# Substitutions in a nanobody against a virulence factor domain-containing protein

The target is a virulence factor domain-containing protein from the FCB group, or possibly one domain of it.

Target sequence: MPQIQILYWRQIPAQVRVFDGRRPLTEQLPDRFQQHIDRIAMREGLAGTDEYLAQWNWSSKQECEGDAQQLLRQTVDQLIADHDPETQEPDARDTPTLTTEPEDV

Starting nanobody, numbered sequentially: EVQLVESGGGVVQPGGSLRLSCAASGFTFSEYKMYWYRQAAGIERELIASIGKGGSTDYVDSVKGRFTISRDNSENTMYLQMNSLRAEDTGLYYCATVDITDTRASYVWGQGTLVTVSS

Structure prediction before any mutation:
Amino acid sequence: MPQIQILYWRQIPAQVRVFDGRRPLTEQLPDRFQQHIDRIAMREGLAGTDEYLAQWNWSSKQECEGDAQQLLRQTVDQLIADHDPETQEPDARDTPTLTTEPEDV
Amino acid sequence: EVQLVESGGGVVQPGGSLRLSCAASGFTFSEYKMYWYRQAAGIERELIASIGKGGSTDYVDSVKGRFTISRDNSENTMYLQMNSLRAEDTGLYYCATVDITDTRASYVWGQGTLVTVSS
């Protein structure tokens, strides 16, 4: 049976791999996931520190039925769908409250 | 052997420019996020810029608008264009990446290239 693993930094996925008894099939998530990790690390002063490194972790292996390449694709697509980039804070949303909007609230 | 080798440092006047290079070997450069750090005397090494696998960039506020990080995956080389240099930019500049294995994550550092901004 194929086995699936996900590489996380905290709760943010970065990579998926699937084992089928040989070399694993591996795929990186889209760049926006690593961008999210990087923004947090820079904002919190973690870059270059042991604390940053310690938060990388592989999930436990999960056994799944099916074709390894299809499982890899499905897992990556599911992670993309589950992790809405809108939960990242764009710089515009860090603007101080409402100095650029009319006051009607 | 995994190696990062910085070059392009030197002595410049305030307001001047330098372009640093980081040559990578012994690993698949295009699969790694790359970083520039600097260290002034008596101060902890600080991250100043990063560039992702897809080319996305981030900078600390003190260098935004003056420094530009870039990469050329066909040449296994990362660059840092430094403009409008100030005395406080003086320091040893390192490139780095994070190597993640099944059991650990670790930094890979270059040896550094010295930048001196002096009148």

All structures and outcomes here come from computation, and none has been measured.

## Trial 1: Glu31→Leu + Tyr59→Glu + Thr101→Trp

The binder's Glu31 and Tyr59 graze target Gln28 and Met42 respectively, while its Thr101 backbone hydrogen-bonds to target Trp58. The variant's predicted grip is looser than the starting design's, which remains the baseline. No reliable pose emerges, and the loss cannot be assigned to any one substitution.

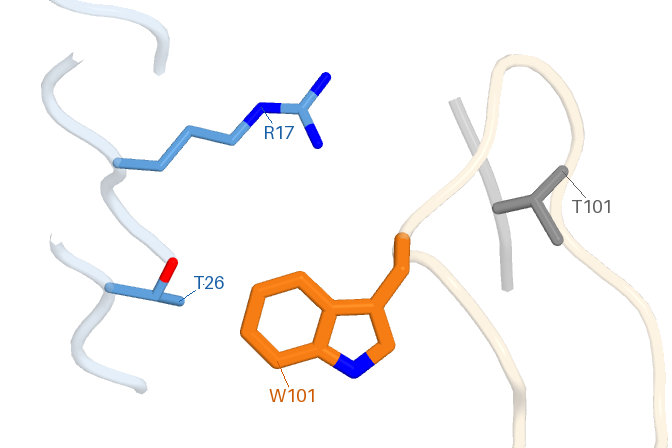
Thr101→Trp, with the old side chain in gray, the new one in orange, and target Arg17 and Thr26 in blue. Throughout, dashed lines are the polar contacts of just the one model drawn; the text goes by what most predictions agree on, which may be fewer bonds.

## Trial 2: Tyr35→Arg

Tyr35, in CDR1, only brushes target Gln34, Asp38 and Tyr52. Modelling suggests that arginine may render the binder far more potent at binding, and this becomes the baseline.

Arg35 forms a salt bridge with target Asp38. Binder Lys33 also gains a hydrogen bond to the target's Gln34 backbone, and the binder's Gly55 and Ser56 backbones bond to target Asp31. A firm polar contact with Asp38 probably helps seat both CDR1 and CDR2.

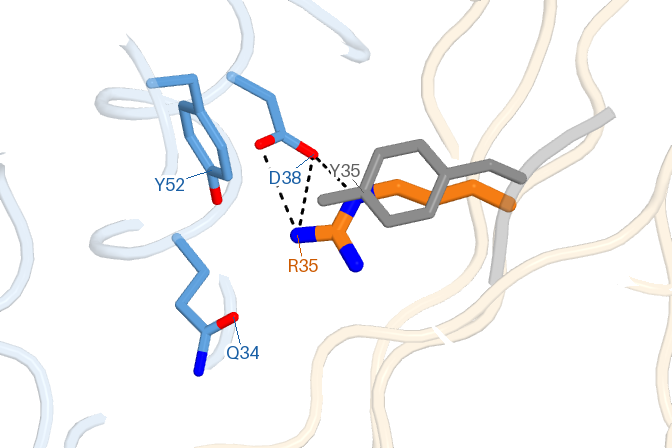
Tyr35→Arg beside target Gln34, Asp38 and Tyr52.

## Trial 3: Arg35→Ala

Arg35 holds the new salt bridge to target Asp38. After the change to alanine, the binder is expected to bind far more loosely, so arginine stays. Ala35 makes no lasting contact, the pose shifts, and binder Lys33 loses its bond to target Gln34, though it now rests against Asp38. A methyl group seems too short and nonpolar to engage the acid.

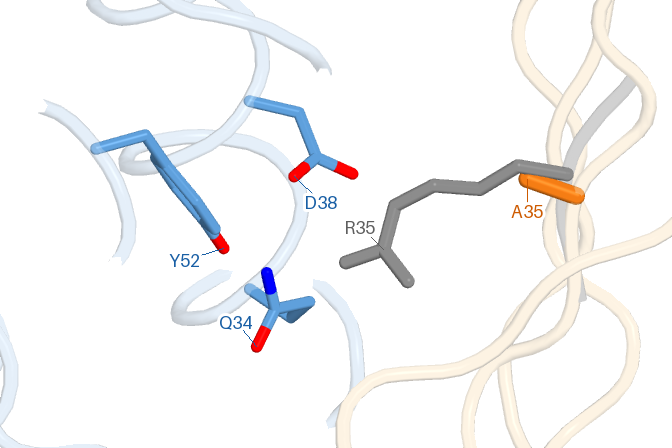
Arg35→Ala with target Gln34, Asp38 and Tyr52.

## Trial 4: Glu31→Ser

In this baseline, the binder's Glu31 backbone hydrogen-bonds to target Gln28. Serine produces much looser computed binding and is dropped. Ser31 merely grazes Gln28, and binder Gly55 loses its bond to target Asp31. Both lost bonds use the binder's backbone, so the effect may be indirect, through how the loops sit in this particular pose.

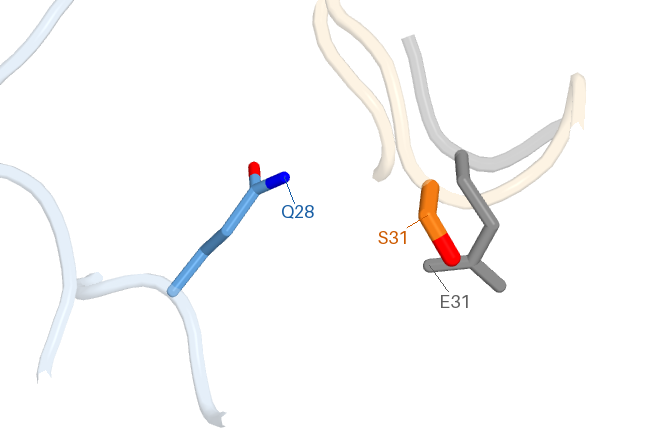
Glu31→Ser next to target Gln28.

## Trial 5: Lys33→Gln

Lys33, in CDR1, lies against target Gln34, bonds to its backbone and forms a salt bridge with target Asp38. The variant's modelled grip is looser than before, so lysine stays.

Gln33 keeps the Gln34 contacts but offers Asp38 only a neutral hydrogen bond. Losing the charge probably costs more here than is recovered by new contacts from binder Leu47 to target Ala47 and binder Ser50 to Asp38.

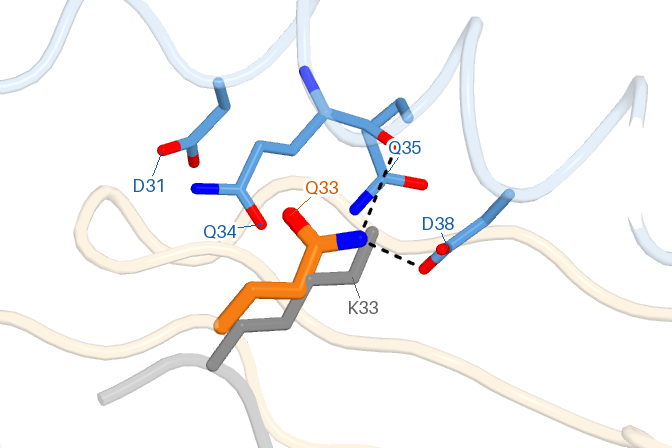
Lys33→Gln among target Asp31, Gln34, Gln35 and Asp38.

## Trial 6: Lys53→His

Lys53, in CDR2, bonds to target Asp31 through its backbone alone. Histidine is predicted to make the nanobody a more potent binder, and it joins Arg35 in the baseline.

His53 keeps the backbone bond, rests against target Gln28, and adds hydrogen bonds to target Asp31 and the Leu29 backbone. Its compact ring, able to donate and accept hydrogen bonds, seems well matched to this polar patch. The pose shifts, giving binder Arg35, Tyr37 and Asp58 bonds to target Tyr52, Gly48 and Gln35 respectively, while binder Thr57 and Trp109 each lose a contact.

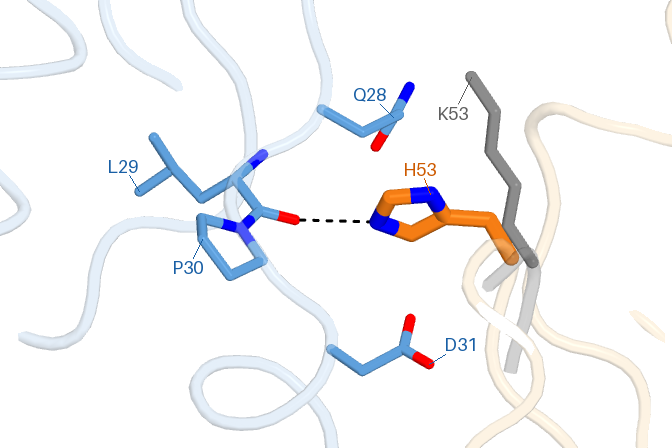
Lys53→His with target Gln28, Leu29, Pro30 and Asp31.

## Trial 7: Gly52→Tyr + Ser56→Phe + Ser106→Pro

Binder Gly52 skims target Asp31, which Ser56 holds through both backbone and side chain. Ser106 lightly touches target Leu53. After these substitutions, the binder is expected to bind far more loosely, and none is kept. The variant has no dependable pose. Two aromatic rings might crowd Asp31, or proline might distort CDR3, but these effects cannot be separated.

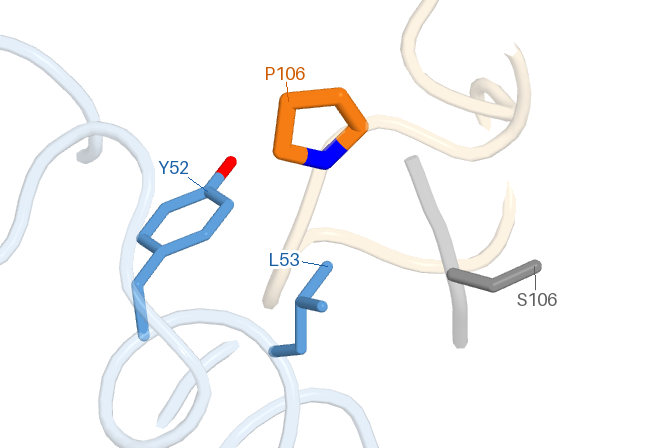
Ser106→Pro near target Tyr52 and Leu53, with the variant laid onto the baseline's pose.

## Trial 8: Lys33→Gln

With His53 in place, binder Lys33 still contacts target Gln34 and pairs with target Asp38. Compared with the baseline, glutamine produces looser predicted binding and is set aside. Gln33 lies against Gln34 without bonding to its backbone, and a hydrogen bond replaces the salt bridge. The charge again appears useful in this setting.

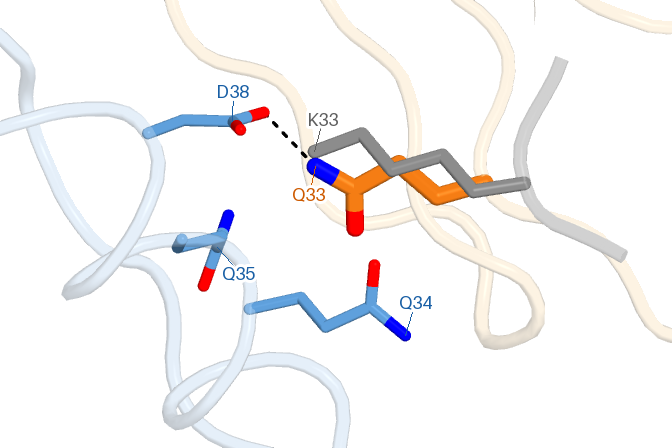
Lys33→Gln beside target Gln34, Gln35 and Asp38.

## Trial 9: Glu31→Ser

Binder Glu31 now only brushes target Gln28. The serine variant's computed grip is about as tight as before, and the baseline stands. Ser31 makes the same faint contact. Unlike in trial 4, there is no backbone bond to lose, which may explain why the same substitution is now tolerated.

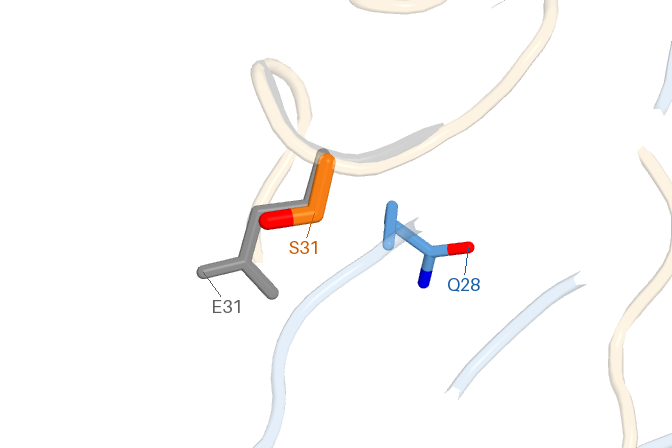
Glu31→Ser with target Gln28.

## Trial 10: Arg35→Tyr + His53→Arg + Ser106→Glu

Binder Arg35 engages target Asp38 and Tyr52, His53 contacts target Gln28, Leu29 and Asp31, and Ser106 skims target Leu53. By prediction, the combination may leave the binder less potent at binding, so it is not adopted.

Tyr35 hydrogen-bonds to Asp38 and rests against it, while Glu106 remains peripheral. Arg53 holds Gln28 and Leu29 but releases Asp31, as do the binder's Gly55 and Ser56 backbones. That thinner network is a plausible cause, although no substitution is isolated.

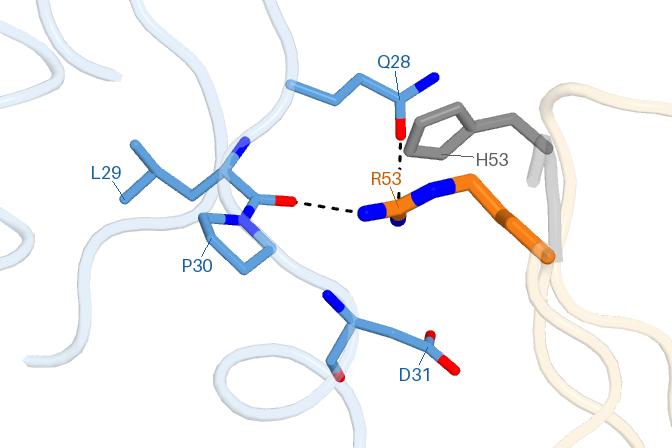
His53→Arg among target Gln28, Leu29, Pro30 and Asp31.

## Trial 11: Lys33→Thr + Asp58→Val + Thr101→Leu

Binder Lys33 contacts target Gln34 and Asp38. Binder Asp58 bonds to target Gln35 and pairs with target Arg39, and the Thr101 backbone bonds to target Trp58. After these changes, the modelled binder likely binds more loosely, so the baseline holds.

Thr33 contacts only Gln34, Val58 lies against target Gln35, Arg39 and Met42, and Leu101 keeps the backbone bond. The added packing probably fails to repay two lost salt bridges and several hydrogen bonds, though each substitution's share is unknown.

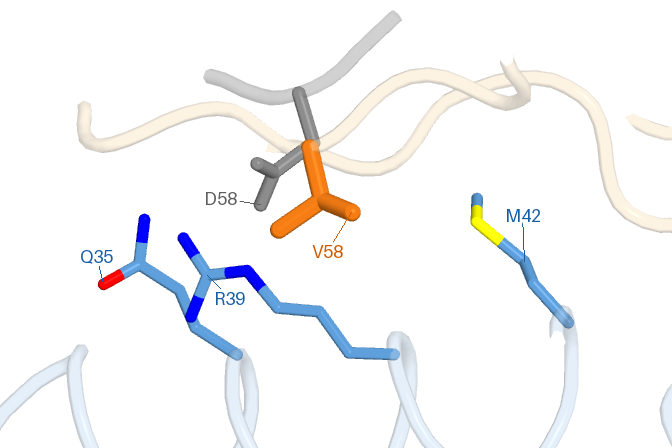
Asp58→Val beside target Gln35, Arg39 and Met42.

## Trial 12: Thr103→Glu

Thr103, in CDR3, has no persistent target contact. Glutamate produces much looser predicted binding than the baseline and is discarded.

Glu103 just reaches target Trp58, whose bond to the binder's backbone moves from Thr101 to Asp102. Asp102 loses its salt bridge with target Arg17, and binder Ala105 leaves target Leu53. The loop appears to rearrange, suggesting that a residue without contacts can still position its neighbours.

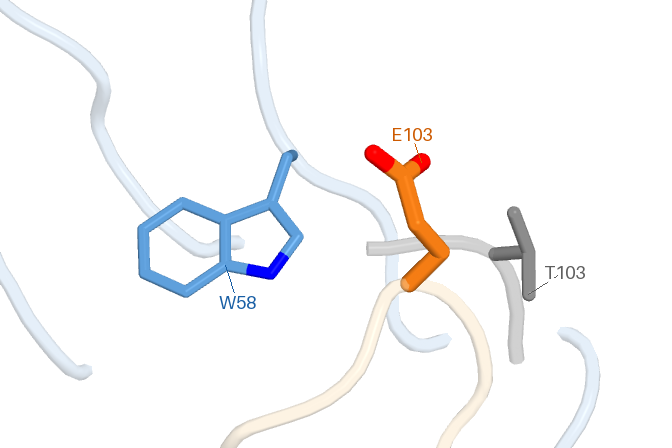
Thr103→Glu near target Trp58.

## Trial 13: Asp102→Tyr

Binder Asp102 forms the salt bridge with target Arg17. The tyrosine variant's predicted grip is looser, so aspartate stays. Tyr102 only grazes target Trp58, apparently giving up a charge pair for little useful packing.

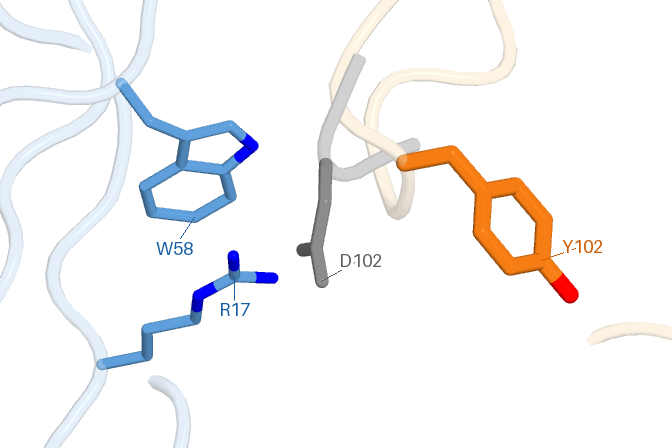
Asp102→Tyr with target Arg17 and Trp58.

## Trial 14: Asp58→Trp

Asp58, in CDR2, engages target Gln35 and Arg39. The calculations suggest that tryptophan may render the binder far less potent at binding, and it is not kept. No trustworthy pose is available to explain this. The bulky ring may fit poorly, besides removing the charge.

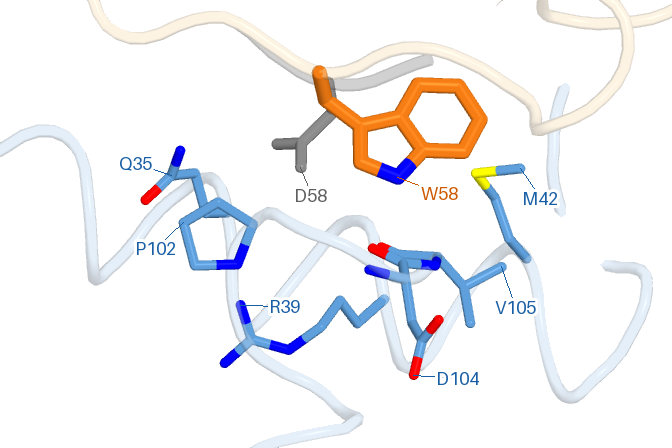
Asp58→Trp with target residues including Gln35, Arg39 and Met42.

## Trial 15: Tyr32→His + Arg35→Tyr + Ile100→Val

Binder Tyr32 has no stable contact, Arg35 engages target Asp38 and Tyr52, and Ile100 sits against target Leu7 and Trp56. After these substitutions, the binder is expected to bind tighter, and all three enter the baseline.

His32 also lacks a stable contact, and Val100 covers the same hydrophobic pair. Tyr35 hydrogen-bonds to Asp38 and lies against it, unlike in the starting design. Binder Glu31 settles against target Gln28, while Lys33 loses its bond to the target's Gln34 backbone. These contacts do not clearly explain the gain, which belongs to the set as a whole.

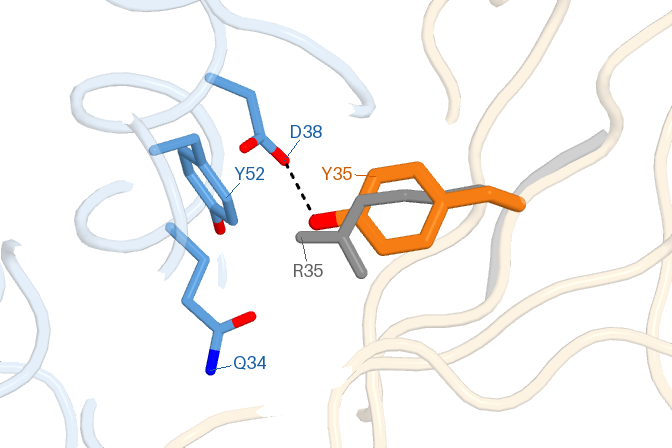
Arg35→Tyr beside target Gln34, Asp38 and Tyr52.

## Trial 16: Lys33→Gln

Binder Lys33 now rests on target Gln34 and pairs with target Asp38. Glutamine produces roughly equivalent computed binding, leaving the baseline unchanged.

Gln33 keeps the packing and hydrogen-bonds to Asp38. Binder Tyr35 gains a bond to Gln34 and binder Asp58 pairs with target Arg39, while His53 loses one bond to target Asp31. The gains may offset the losses, so the value of lysine's charge seems to depend on its surroundings.

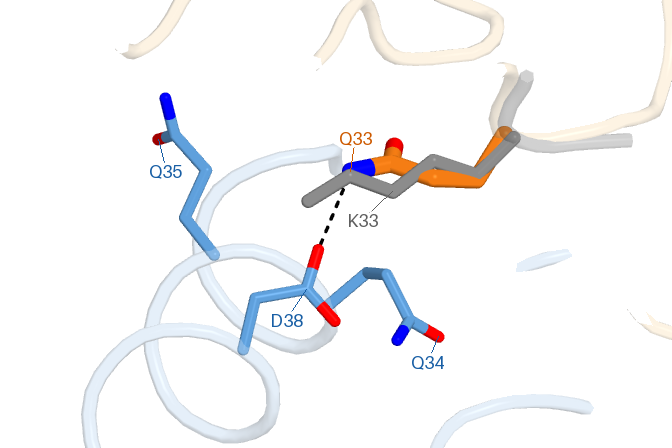
Lys33→Gln with target Gln34, Gln35 and Asp38.

## The best design and what the target wants

The best design comes from trial 15, with a confidently modelled interface and far tighter predicted binding than the start. It carries Tyr32→His + Lys53→His + Ile100→Val, position 35 having returned to tyrosine.

Final sequence: EVQLVESGGGVVQPGGSLRLSCAASGFTFSEHKMYWYRQAAGIERELIASIGHGGSTDYVDSVKGRFTISRDNSENTMYLQMNSLRAEDTGLYYCATVDVTDTRASYVWGQGTLVTVSS

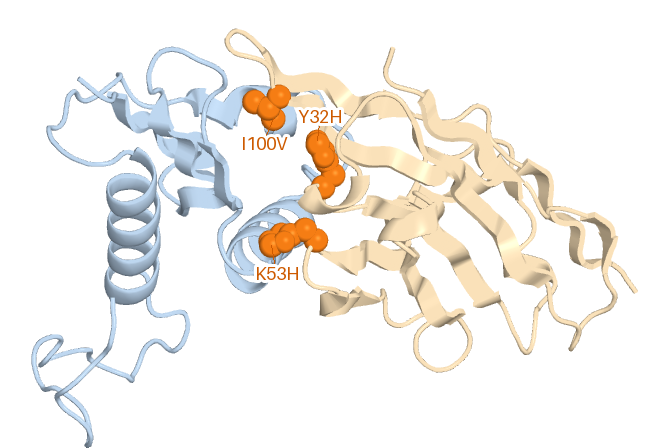
The final complex, with the target in pale blue, the binder in pale orange, and side chains that differ from the start as orange spheres.

The predictions favor a binder that surrounds two target acids with polar partners. Target Asp31 is held by His53, Ser56 and the backbone of binder residues 53 to 56. Target Asp38 is best served by lysine at binder position 33 and a long hydrogen-bond donor at 35, either arginine or tyrosine depending on the rest of the design. Glutamine matches Lys33 only in the final background.

They also favor aspartate at binder position 58, near target Gln35 and Arg39, and at 102, opposite target Arg17. Valine or isoleucine at binder position 100 covers target Leu7 and Trp56. Binder Tyr37, Leu47, Ala105 and Tyr107 supply further packing, though their preferences are untested.

The predictions argue against alanine at binder position 35, aromatic replacements for Asp58 or Asp102, glutamate at 103, and combinations that strip bonds from target Asp31. They also favor retesting a substitution after the pose shifts, since serine at binder position 31 is costly in one pose and neutral in another.